Designing a helical minibinder against a plant E2 ubiquitin-conjugating enzyme

The target was an E2 ubiquitin-conjugating enzyme from a flowering plant (Mesangiospermae), a member of the family that carries activated ubiquitin on its way to substrate proteins.

Target sequence: MTSSSAAARKALSKIASNRLQKELVEWQVNPPAGFKHKVTDNLQRWVIEVTGAPGTLYANETYQLQVDFPEHYPMEAPQQVIFLHPAPLHPHIYSNGHICLDILYDSWSPAMTVSSICISILSMLSSSTVKQRPEDNDRYVKNCRNGRSPKETRWWFHDDKV

The site combined a helical stretch near the target's amino terminus, from Ser5 to Lys22, with two loop segments. One loop contributed His72, Pro74, Met75 and Glu76, and the other ran from Asp106 to Ala111. The binder was a 70-residue miniprotein that presented two helices to this surface.

Starting binder sequence: NQEEEDEEIEKDLQLYHAELMRQLRILLREFMRTGSAEALRELMRYIKIFKNFIKYYAMIREEMAARKQQ

Folding the sequences together gives this model.
């Protein structure tokens, strides 16, 4: 790595770090309703407690969401947004915690935040009328364990989310 | 102080911009050499990163301008 490349890497790390610190301060001051963050010393991984909204199938249920950030954050969406075990029963949430939600991939913008992701996930949970897994759950999860998946054009079904 | 912090932020943005351009040139060359689907996918990924960087840079510039007005 050249001296110029090392400086560019440092600048990249500072951009991501500054953005994540700004988001962390916003979470400390005004966390979204229904969420508690458990951010550790590792700014590249957040664990967030999600409480299901009253009047929904998930009322009084609490789940944990893990968010991993890529090198180029926020120019790229979070690298992984996954429910830790046990994952909620939902038609768009696989038993391994993977979430089928389009804003995590093709619709990302650097104006979006971890808070906006969390609110979108809670909205998805709150809109469901059934508690069940996706129809292809067993096949999807089995493919993730084997380390291979069908070739993918979107982040939604990548094996790297296991 | 705030002026020193803003100068450092601008420096970091300029370094990142230069690195993205360097990566785009490398990825274009690799795609032209190989024609591989993997090379094209990586090139398209960095094009999207670059587009988002332009949006991000604009956001940061607006924040800096707002602080100077206060």
């Amino acid at each position: 790595m050249t001296s110029s490349s090392a400086a560019a890497r440092k600048a990249l790390s500072k951009i991501a770090s500054n953005r994540l610190q700004k988001e962390l301060v916003e979470w400390q001051v005004n966390p979204p309703a229904g969420f508690k963050h458990k951010v550790t010393d590792n700014l590249q991984r957040w664990v967030i407690e999600v409480t299901g909204a009253p009047g929904t199938l998930y009322a009084n249920e609490t789940y944990q969401l893990q968010v991993d950030f890529p090198e180029h954050y926020p120019m790229e969406a979070p690298q992984q947004v996954i429910f830790l075990h046990p994952a909620p029963l939902h038609p768009h949430i696989y038993s391994n915690g993977h979430i089928c939600l389009d804003i995590l991939y093709d619709s990302w913008s650097p104006a979006m935040t971890v808070s906006s992701i969390c609110i979108s996930i809670l909205s998805m949970l709150s809109s469901s009328t059934v508690k069940q897994r996706p129809e292809d759950n067993d096949r999807y999860v089995k493919n993730c364990r084997n380390g291979r998946s069908p070739k993918e054009t979107r982040w939604w079904f990548h094996d790297d989310k296991v | 102080n705030q002026e020193e912090e803003d100068e450092e932020i601008e420096k970091d943005l300029q370094l990142y911009h230069a690195e993205l351009m360097r990566q785009l040139r490398i990825l274009l060359r690799e795609f032209m050499r190989t024609g591989s689907a993997e090379a094209l996918r990586e090139l398209m990924r960095y094009i999207k990163i670059f587009k988002n960087f332009i949006k991000y840079y604009a956001m940061i510039r607006e924040e800096m301008a707002a602080r100077k007005q206060q």

All structures and binding effects described here were computed, and none was measured. In each round, a variant was compared with the parent sequence, meaning the best design found up to that point.

Round 1 combined D12W and R22Q in the binder's first helix, and the predicted effect was strongly negative. The binder's Asp12 had rested against the target's Ala11 and Lys14 and formed a salt bridge with the lysine, whereas the binder's Arg22 had only grazed the target's Ser5. The variant could not be placed reliably on the target. Replacing a small, charged partner of Lys14 with a bulky, neutral indole was a plausible cause, although the substitutions were not tested separately. Both were discarded.

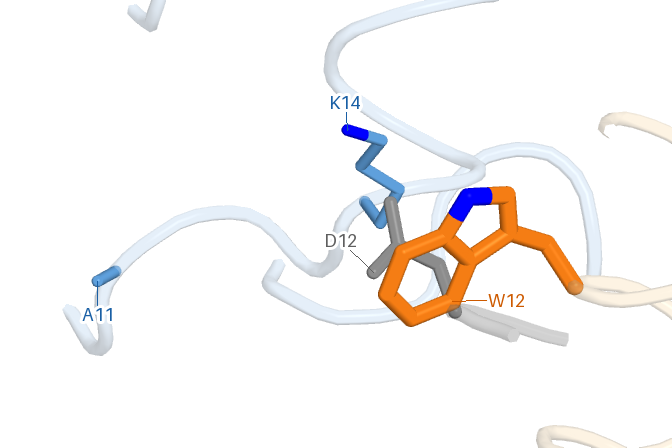
The D12W substitution is shown beside the target's Ala11 and Lys14, with the old side chain in gray, the new one in orange and target residues in blue. Each close-up shows one of several predicted models, with close polar atoms joined by dashes; a bond that most other predictions lack is treated as absent in the text.

Round 2 introduced E8K and Y46V, a pair disfavored by the calculation. The binder's Glu8 had also formed a salt bridge with the target's Lys14, and its Tyr46 had lain against the target's His72 and hydrogen-bonded to it. No dependable binding arrangement emerged for the variant. Lysine at position 8 could have repelled Lys14, while valine lacks both the reach and the hydroxyl of tyrosine. Either could have contributed, and the parent sequence was retained.

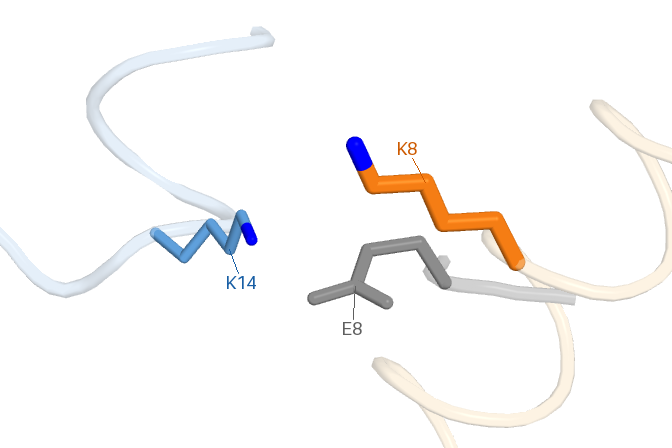
The E8K substitution is shown with the target's Lys14.

In round 3, R45Y made predicted binding weaker. Arg45, in the binder's second helix, had formed a salt bridge with the target's Glu76. The modelled position of the variant was too uncertain to assign new contacts, but a neutral tyrosine cannot supply the charge that complemented the glutamate. The arginine stayed.

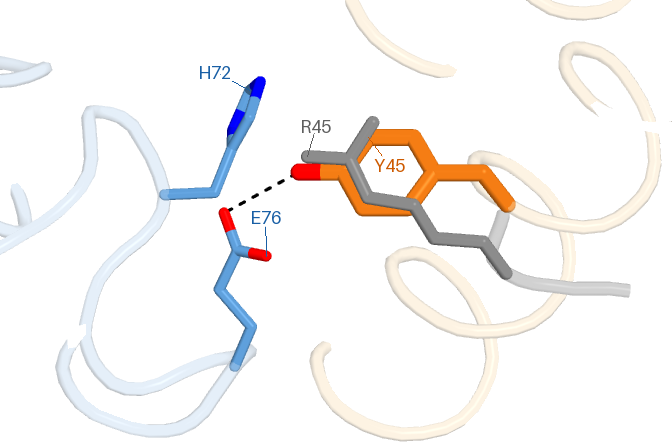
The R45Y substitution is shown near the target's His72 and Glu76.

Round 4 paired I9F with Y56F, and predicted binding was stronger. The binder's Ile9 had made no consistent contact, but Phe9 reached the target's Ile15 and Asn18. Phe56 kept the contacts that Tyr56 had made with the target's Ile15, Pro74, Met75 and Pro110. Elsewhere, the binder's Leu13 came to rest on the target's Ile15, and the salt bridge from its Glu8 to the target's Lys14 was lost. More extensive nonpolar packing around Ile15 may have outweighed that loss, and removing a hydroxyl may have suited the hydrophobic surroundings of position 56. The gain belonged to the pair, and both substitutions entered the parent sequence.

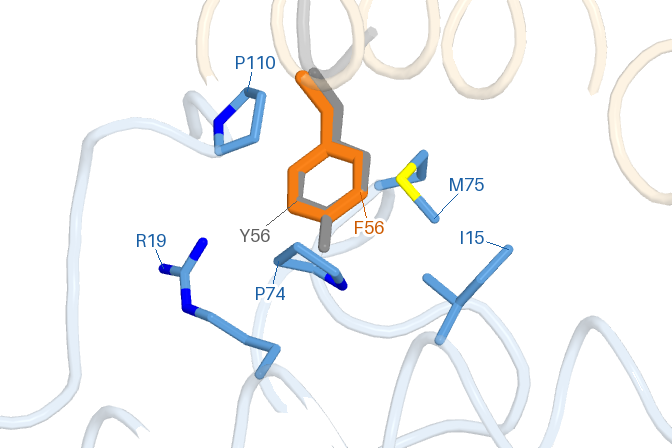
The Y56F substitution is shown among the target's Ile15, Arg19, Pro74, Met75 and Pro110.

Round 5 tested R45F, for which the predicted effect was negative. The binder's Phe45 lay against the target's Glu76 but could not form the salt bridge that Arg45 had made, and the hydrogen bond from the binder's Tyr46 to the target's His72 also disappeared. Together with round 3, this suggested that an aromatic ring was a poor substitute for a positive charge beside Glu76. Arg45 was again retained.

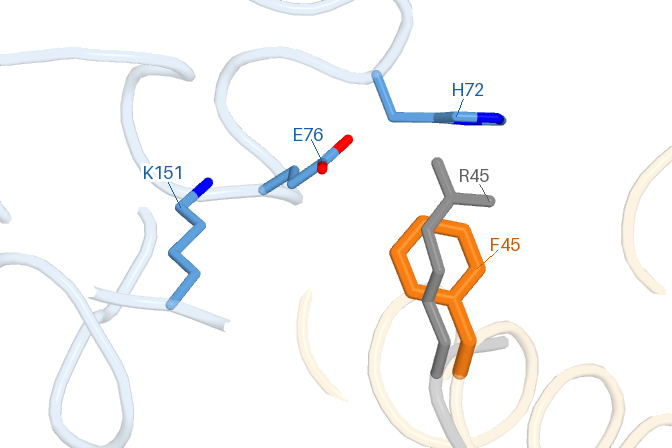
The R45F substitution is shown with the target's His72, Glu76 and Lys151.

The substitution in round 6, F56I, was strongly disfavored by the calculation. The binder's Phe56 had spanned the target's Ile15, Pro74, Met75 and Pro110, touching the helix and both loops at once. With isoleucine, no reliable complex was obtained. Because tyrosine and phenylalanine had both made these contacts, the position appeared to need a broad aromatic ring, which a shorter, branched side chain could not replace despite being hydrophobic. Phe56 was kept.

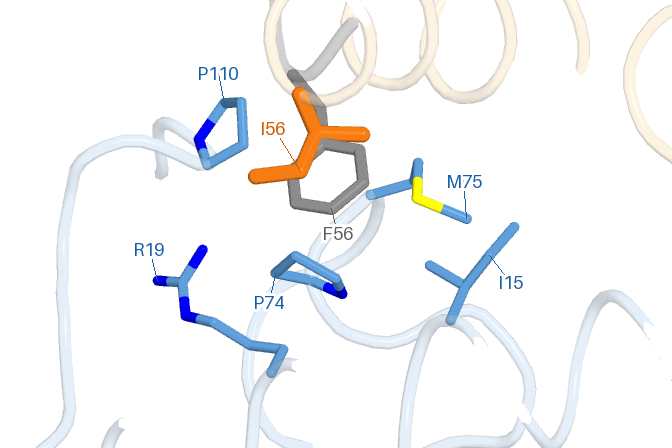
The F56I substitution is shown with the target's Ile15, Arg19, Pro74, Met75 and Pro110.

With F53M in round 7, predicted binding weakened. The binder's Met53 still touched the target's Met75, as Phe53 had, and its Glu8 even regained the salt bridge to the target's Lys14. The contacts alone therefore did not explain the decline. A rigid ring may have offered Met75 a better surface than a flexible chain did. The substitution was not adopted.

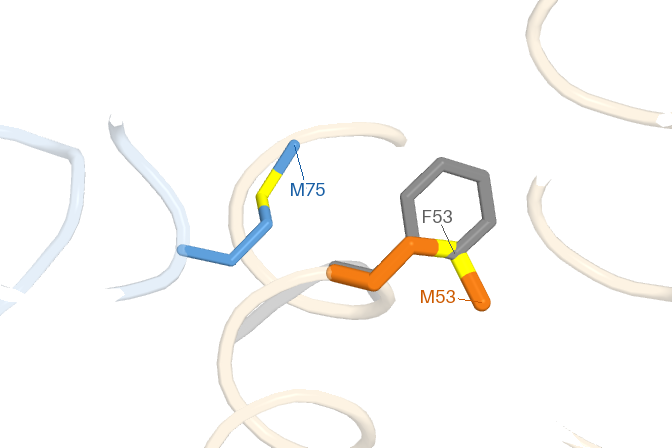
The F53M substitution is shown beside the target's Met75.

Round 8 brought together Y16H and E63G, and the calculation disfavored them. The binder's Tyr16 had nestled among the target's Leu12, Ile15, His72 and Met75, with a hydrogen bond to His72, while its Glu63 had formed a salt bridge with the target's Lys22. Neither His16 nor Gly63 maintained a contact, and the binder sat differently on the target. Histidine is smaller and more polar than tyrosine, and glycine removes the charge and tends to destabilize helices, so either could have loosened the original arrangement. Neither was carried forward.

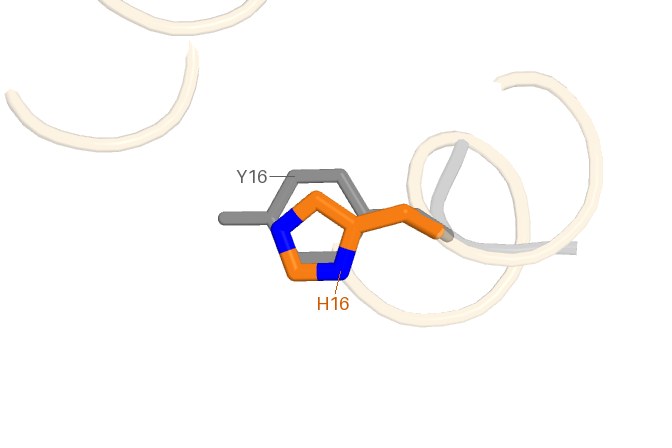
The Y16H substitution is shown with the earlier binder superimposed on the new pose, with no target residue near enough to be drawn.

In round 9, the predicted effect of T34S was positive. Neither threonine nor serine at this position in the binder's first helix made a persistent contact with the target, so the interface offered no explanation. Removing a methyl group might have eased the local structure of the binder. Ser34 became part of the parent sequence.

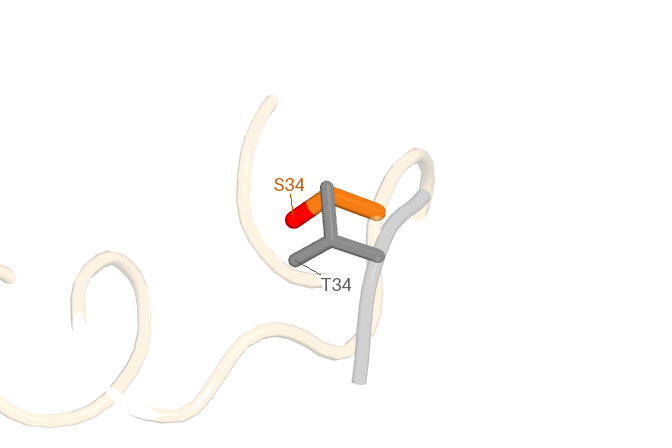
The T34S substitution is shown, with no target residue close enough to appear.

Round 10 made the substitution I47V, and predicted binding was much weaker. Position 47, in the binder's second helix, had no regular contact with the target before or after. The contacts thus left the result unexplained, although a shorter side chain could have loosened the packing between the binder's helices. Ile47 was retained.

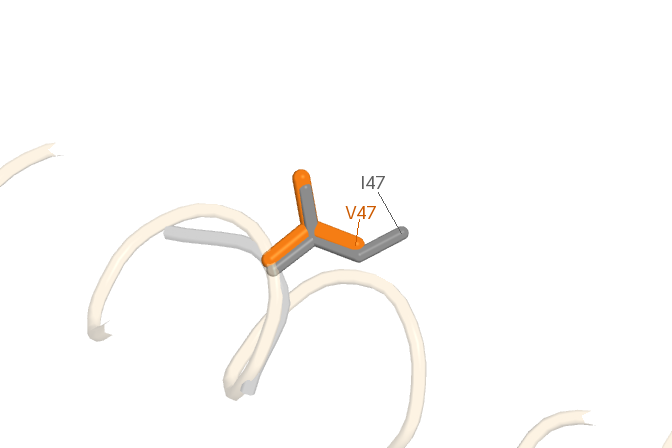
The I47V substitution is shown, with no target residue within drawing range.

F9L, examined in round 11, had a large negative predicted effect. The binder's Phe9 had lain against the target's Ile15 and Asn18, whereas Leu9, like the original isoleucine, made no lasting contact. This single substitution supported a role for Phe9 in the gain of round 4 and suggested that an aromatic ring could span a gap that these aliphatic side chains could not. The phenylalanine remained.

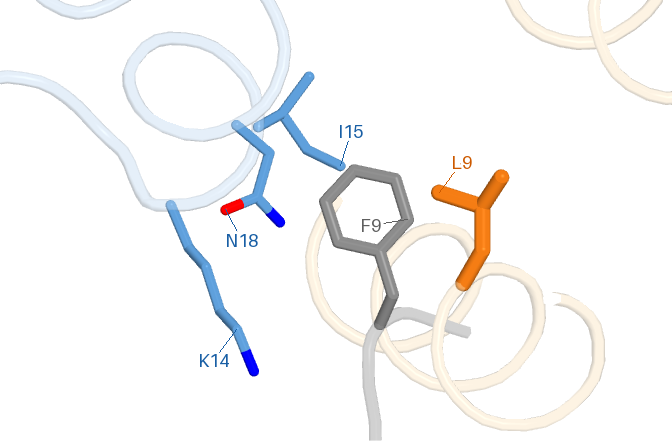
The F9L substitution is shown near the target's Lys14, Ile15 and Asn18.

Round 12 introduced K55I, which was favored by the calculation. The binder's Lys55 and its replacement both rested on the target's Pro110, so the partner was unchanged. A proline ring offers a nonpolar surface and no countercharge, and a compact hydrophobic side chain probably matched it better than a flexible, charged one. Ile55 was added to the parent sequence.

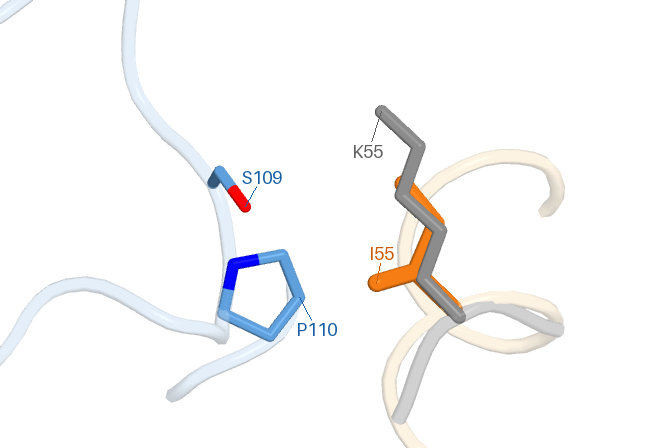
The K55I substitution is shown beside the target's Ser109 and Pro110.

In round 13, R29A left predicted binding far weaker. Neither Arg29 nor Ala29, in the binder's first helix, engaged the target consistently, and the contacts did not account for the loss. The arginine may have supported the binder's own fold or its charge balance, and it was kept.

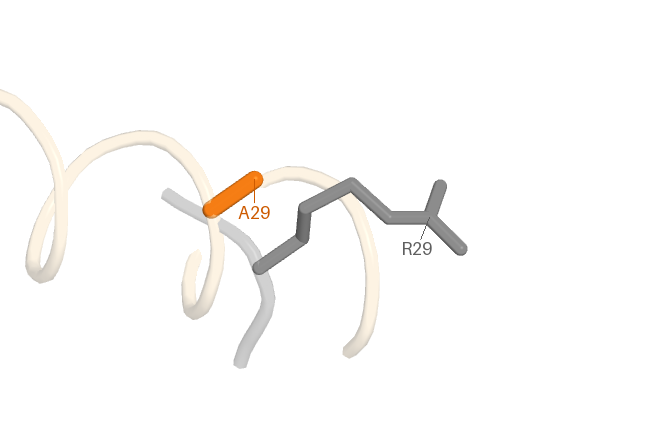
The R29A substitution is shown, with no target residue nearby to draw.

Round 14 combined Y16S and N52M, with a negative predicted effect. The binder's Asn52 had hydrogen-bonded to the backbone of the target's Met75 and touched both Met75 and Pro110. Met52 kept none of these contacts, Ser16 kept none of those made by Tyr16, and the binder shifted to another orientation. Serine is far smaller than tyrosine, and methionine lacks asparagine's hydrogen-bonding amide. The shift echoed round 8 and was consistent with an anchoring role for Tyr16, but a second substitution was present on both occasions. The pair was discarded.

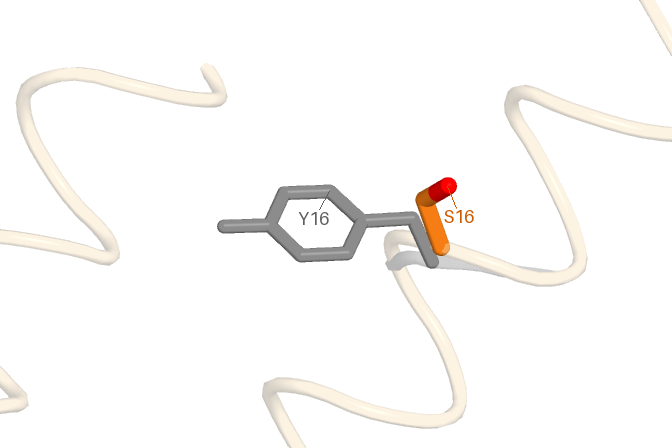
The Y16S substitution is shown with the earlier binder overlaid on the new pose, with no target residue close enough to be included.

Round 15 joined I47V with R67H, and the calculation strongly disfavored the combination. Neither binder position held a stable contact with the target in either form. Since I47V alone had caused a large predicted loss, it may have been sufficient here too. R67H did not rescue it, and the parent sequence stood.

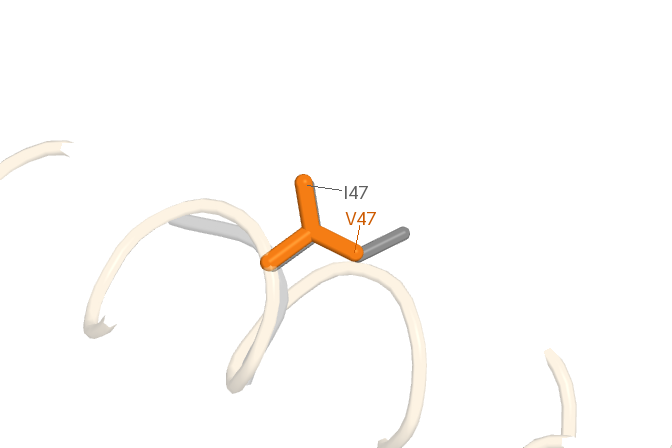
The I47V substitution is shown without target residues, as none lies close enough.

For I49L and N52S in round 16, predicted binding was much weaker. The binder's Leu49 still touched the target's His72, Met75 and Glu76, and Ser52 preserved the contacts of Asn52, including the backbone hydrogen bond. The losses appeared at neighboring binder residues, as Tyr46 gave up its packing and hydrogen bond with His72, and Phe53 left Met75. The altered side-chain shapes may have changed how the second helix sat on this loop, though the effect could not be assigned to either one. Both were rejected.

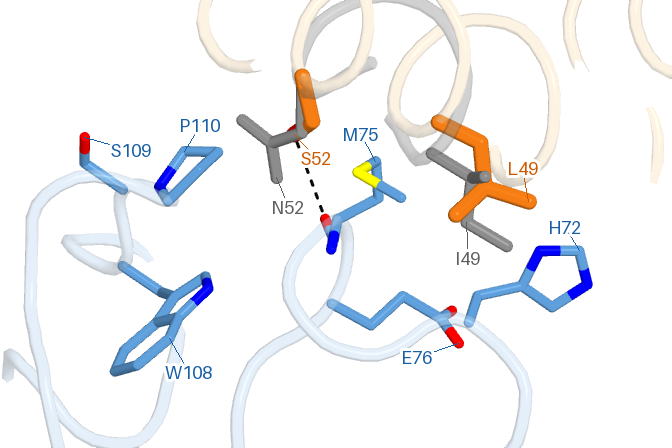
The I49L and N52S substitutions are shown with the target's His72, Met75, Glu76, Trp108, Ser109 and Pro110.

Round 17 tested L15E, and the predicted effect was essentially neutral. The binder's Leu15 had touched the target's Ala11, whereas Glu15 had no steady partner. The binder's Asp12 lost its packing against the target's Ala11 and Lys14, and its Tyr16 exchanged contact with the target's Leu12 for contact with Ser13. This part of the interface apparently tolerated some rearrangement. With no clear gain, Leu15 was retained.

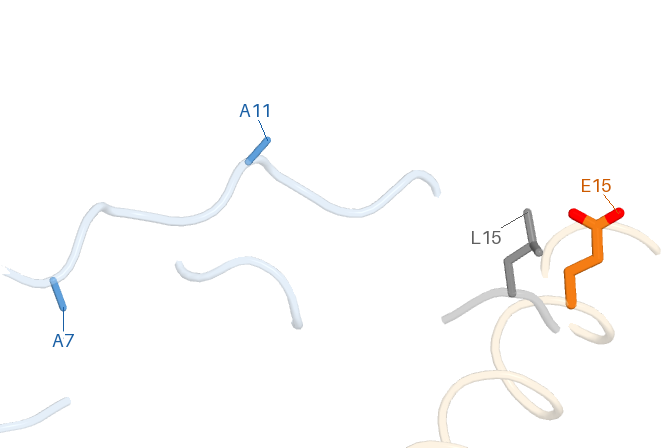
The L15E substitution is shown near the target's Ala7 and Ala11.

The best design overall was the parent sequence established in round 12, carrying I9F, T34S, K55I and Y56F. Its predicted binding was much stronger than that of the starting design, and its interface was modelled with confidence.

Final binder sequence: NQEEEDEEFEKDLQLYHAELMRQLRILLREFMRSGSAEALRELMRYIKIFKNFIIFYAMIREEMAARKQQ

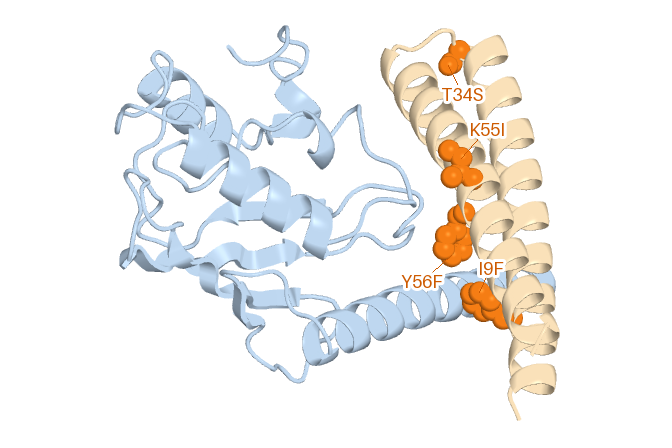
The final complex is shown with the target in pale blue, the binder in pale orange and the side chains that differ from the start as orange spheres.

Taken together, the predictions favored a binder that covered the nonpolar surface formed by the target's Ile15, Pro74, Met75 and Pro110. Phenylalanine was preferred to the nonaromatic residues tried at binder positions 9, 53 and 56, and isoleucine was preferred to lysine at position 55, against Pro110. The binder's Leu13 and Met59 extended this coverage. Its Tyr16, Tyr46, Ile49 and Asn52 fitted around the target's His72 and Met75, with the tyrosines and asparagine adding hydrogen bonds, although the evidence for these residues came from paired substitutions.

Around this surface, the favored design offered complementary charges, with the binder's Arg45 facing the target's Glu76 and, with less direct support, its Asp12 and Glu63 facing Lys14 and Lys22. The predictions argued against exchanging the interface's aromatic rings for smaller or more flexible side chains, and against putting a ring in place of Arg45. Away from the target, they favored Ser34 and discouraged shortening Ile47 or Arg29, so a lack of contact did not make a binder position safe to change.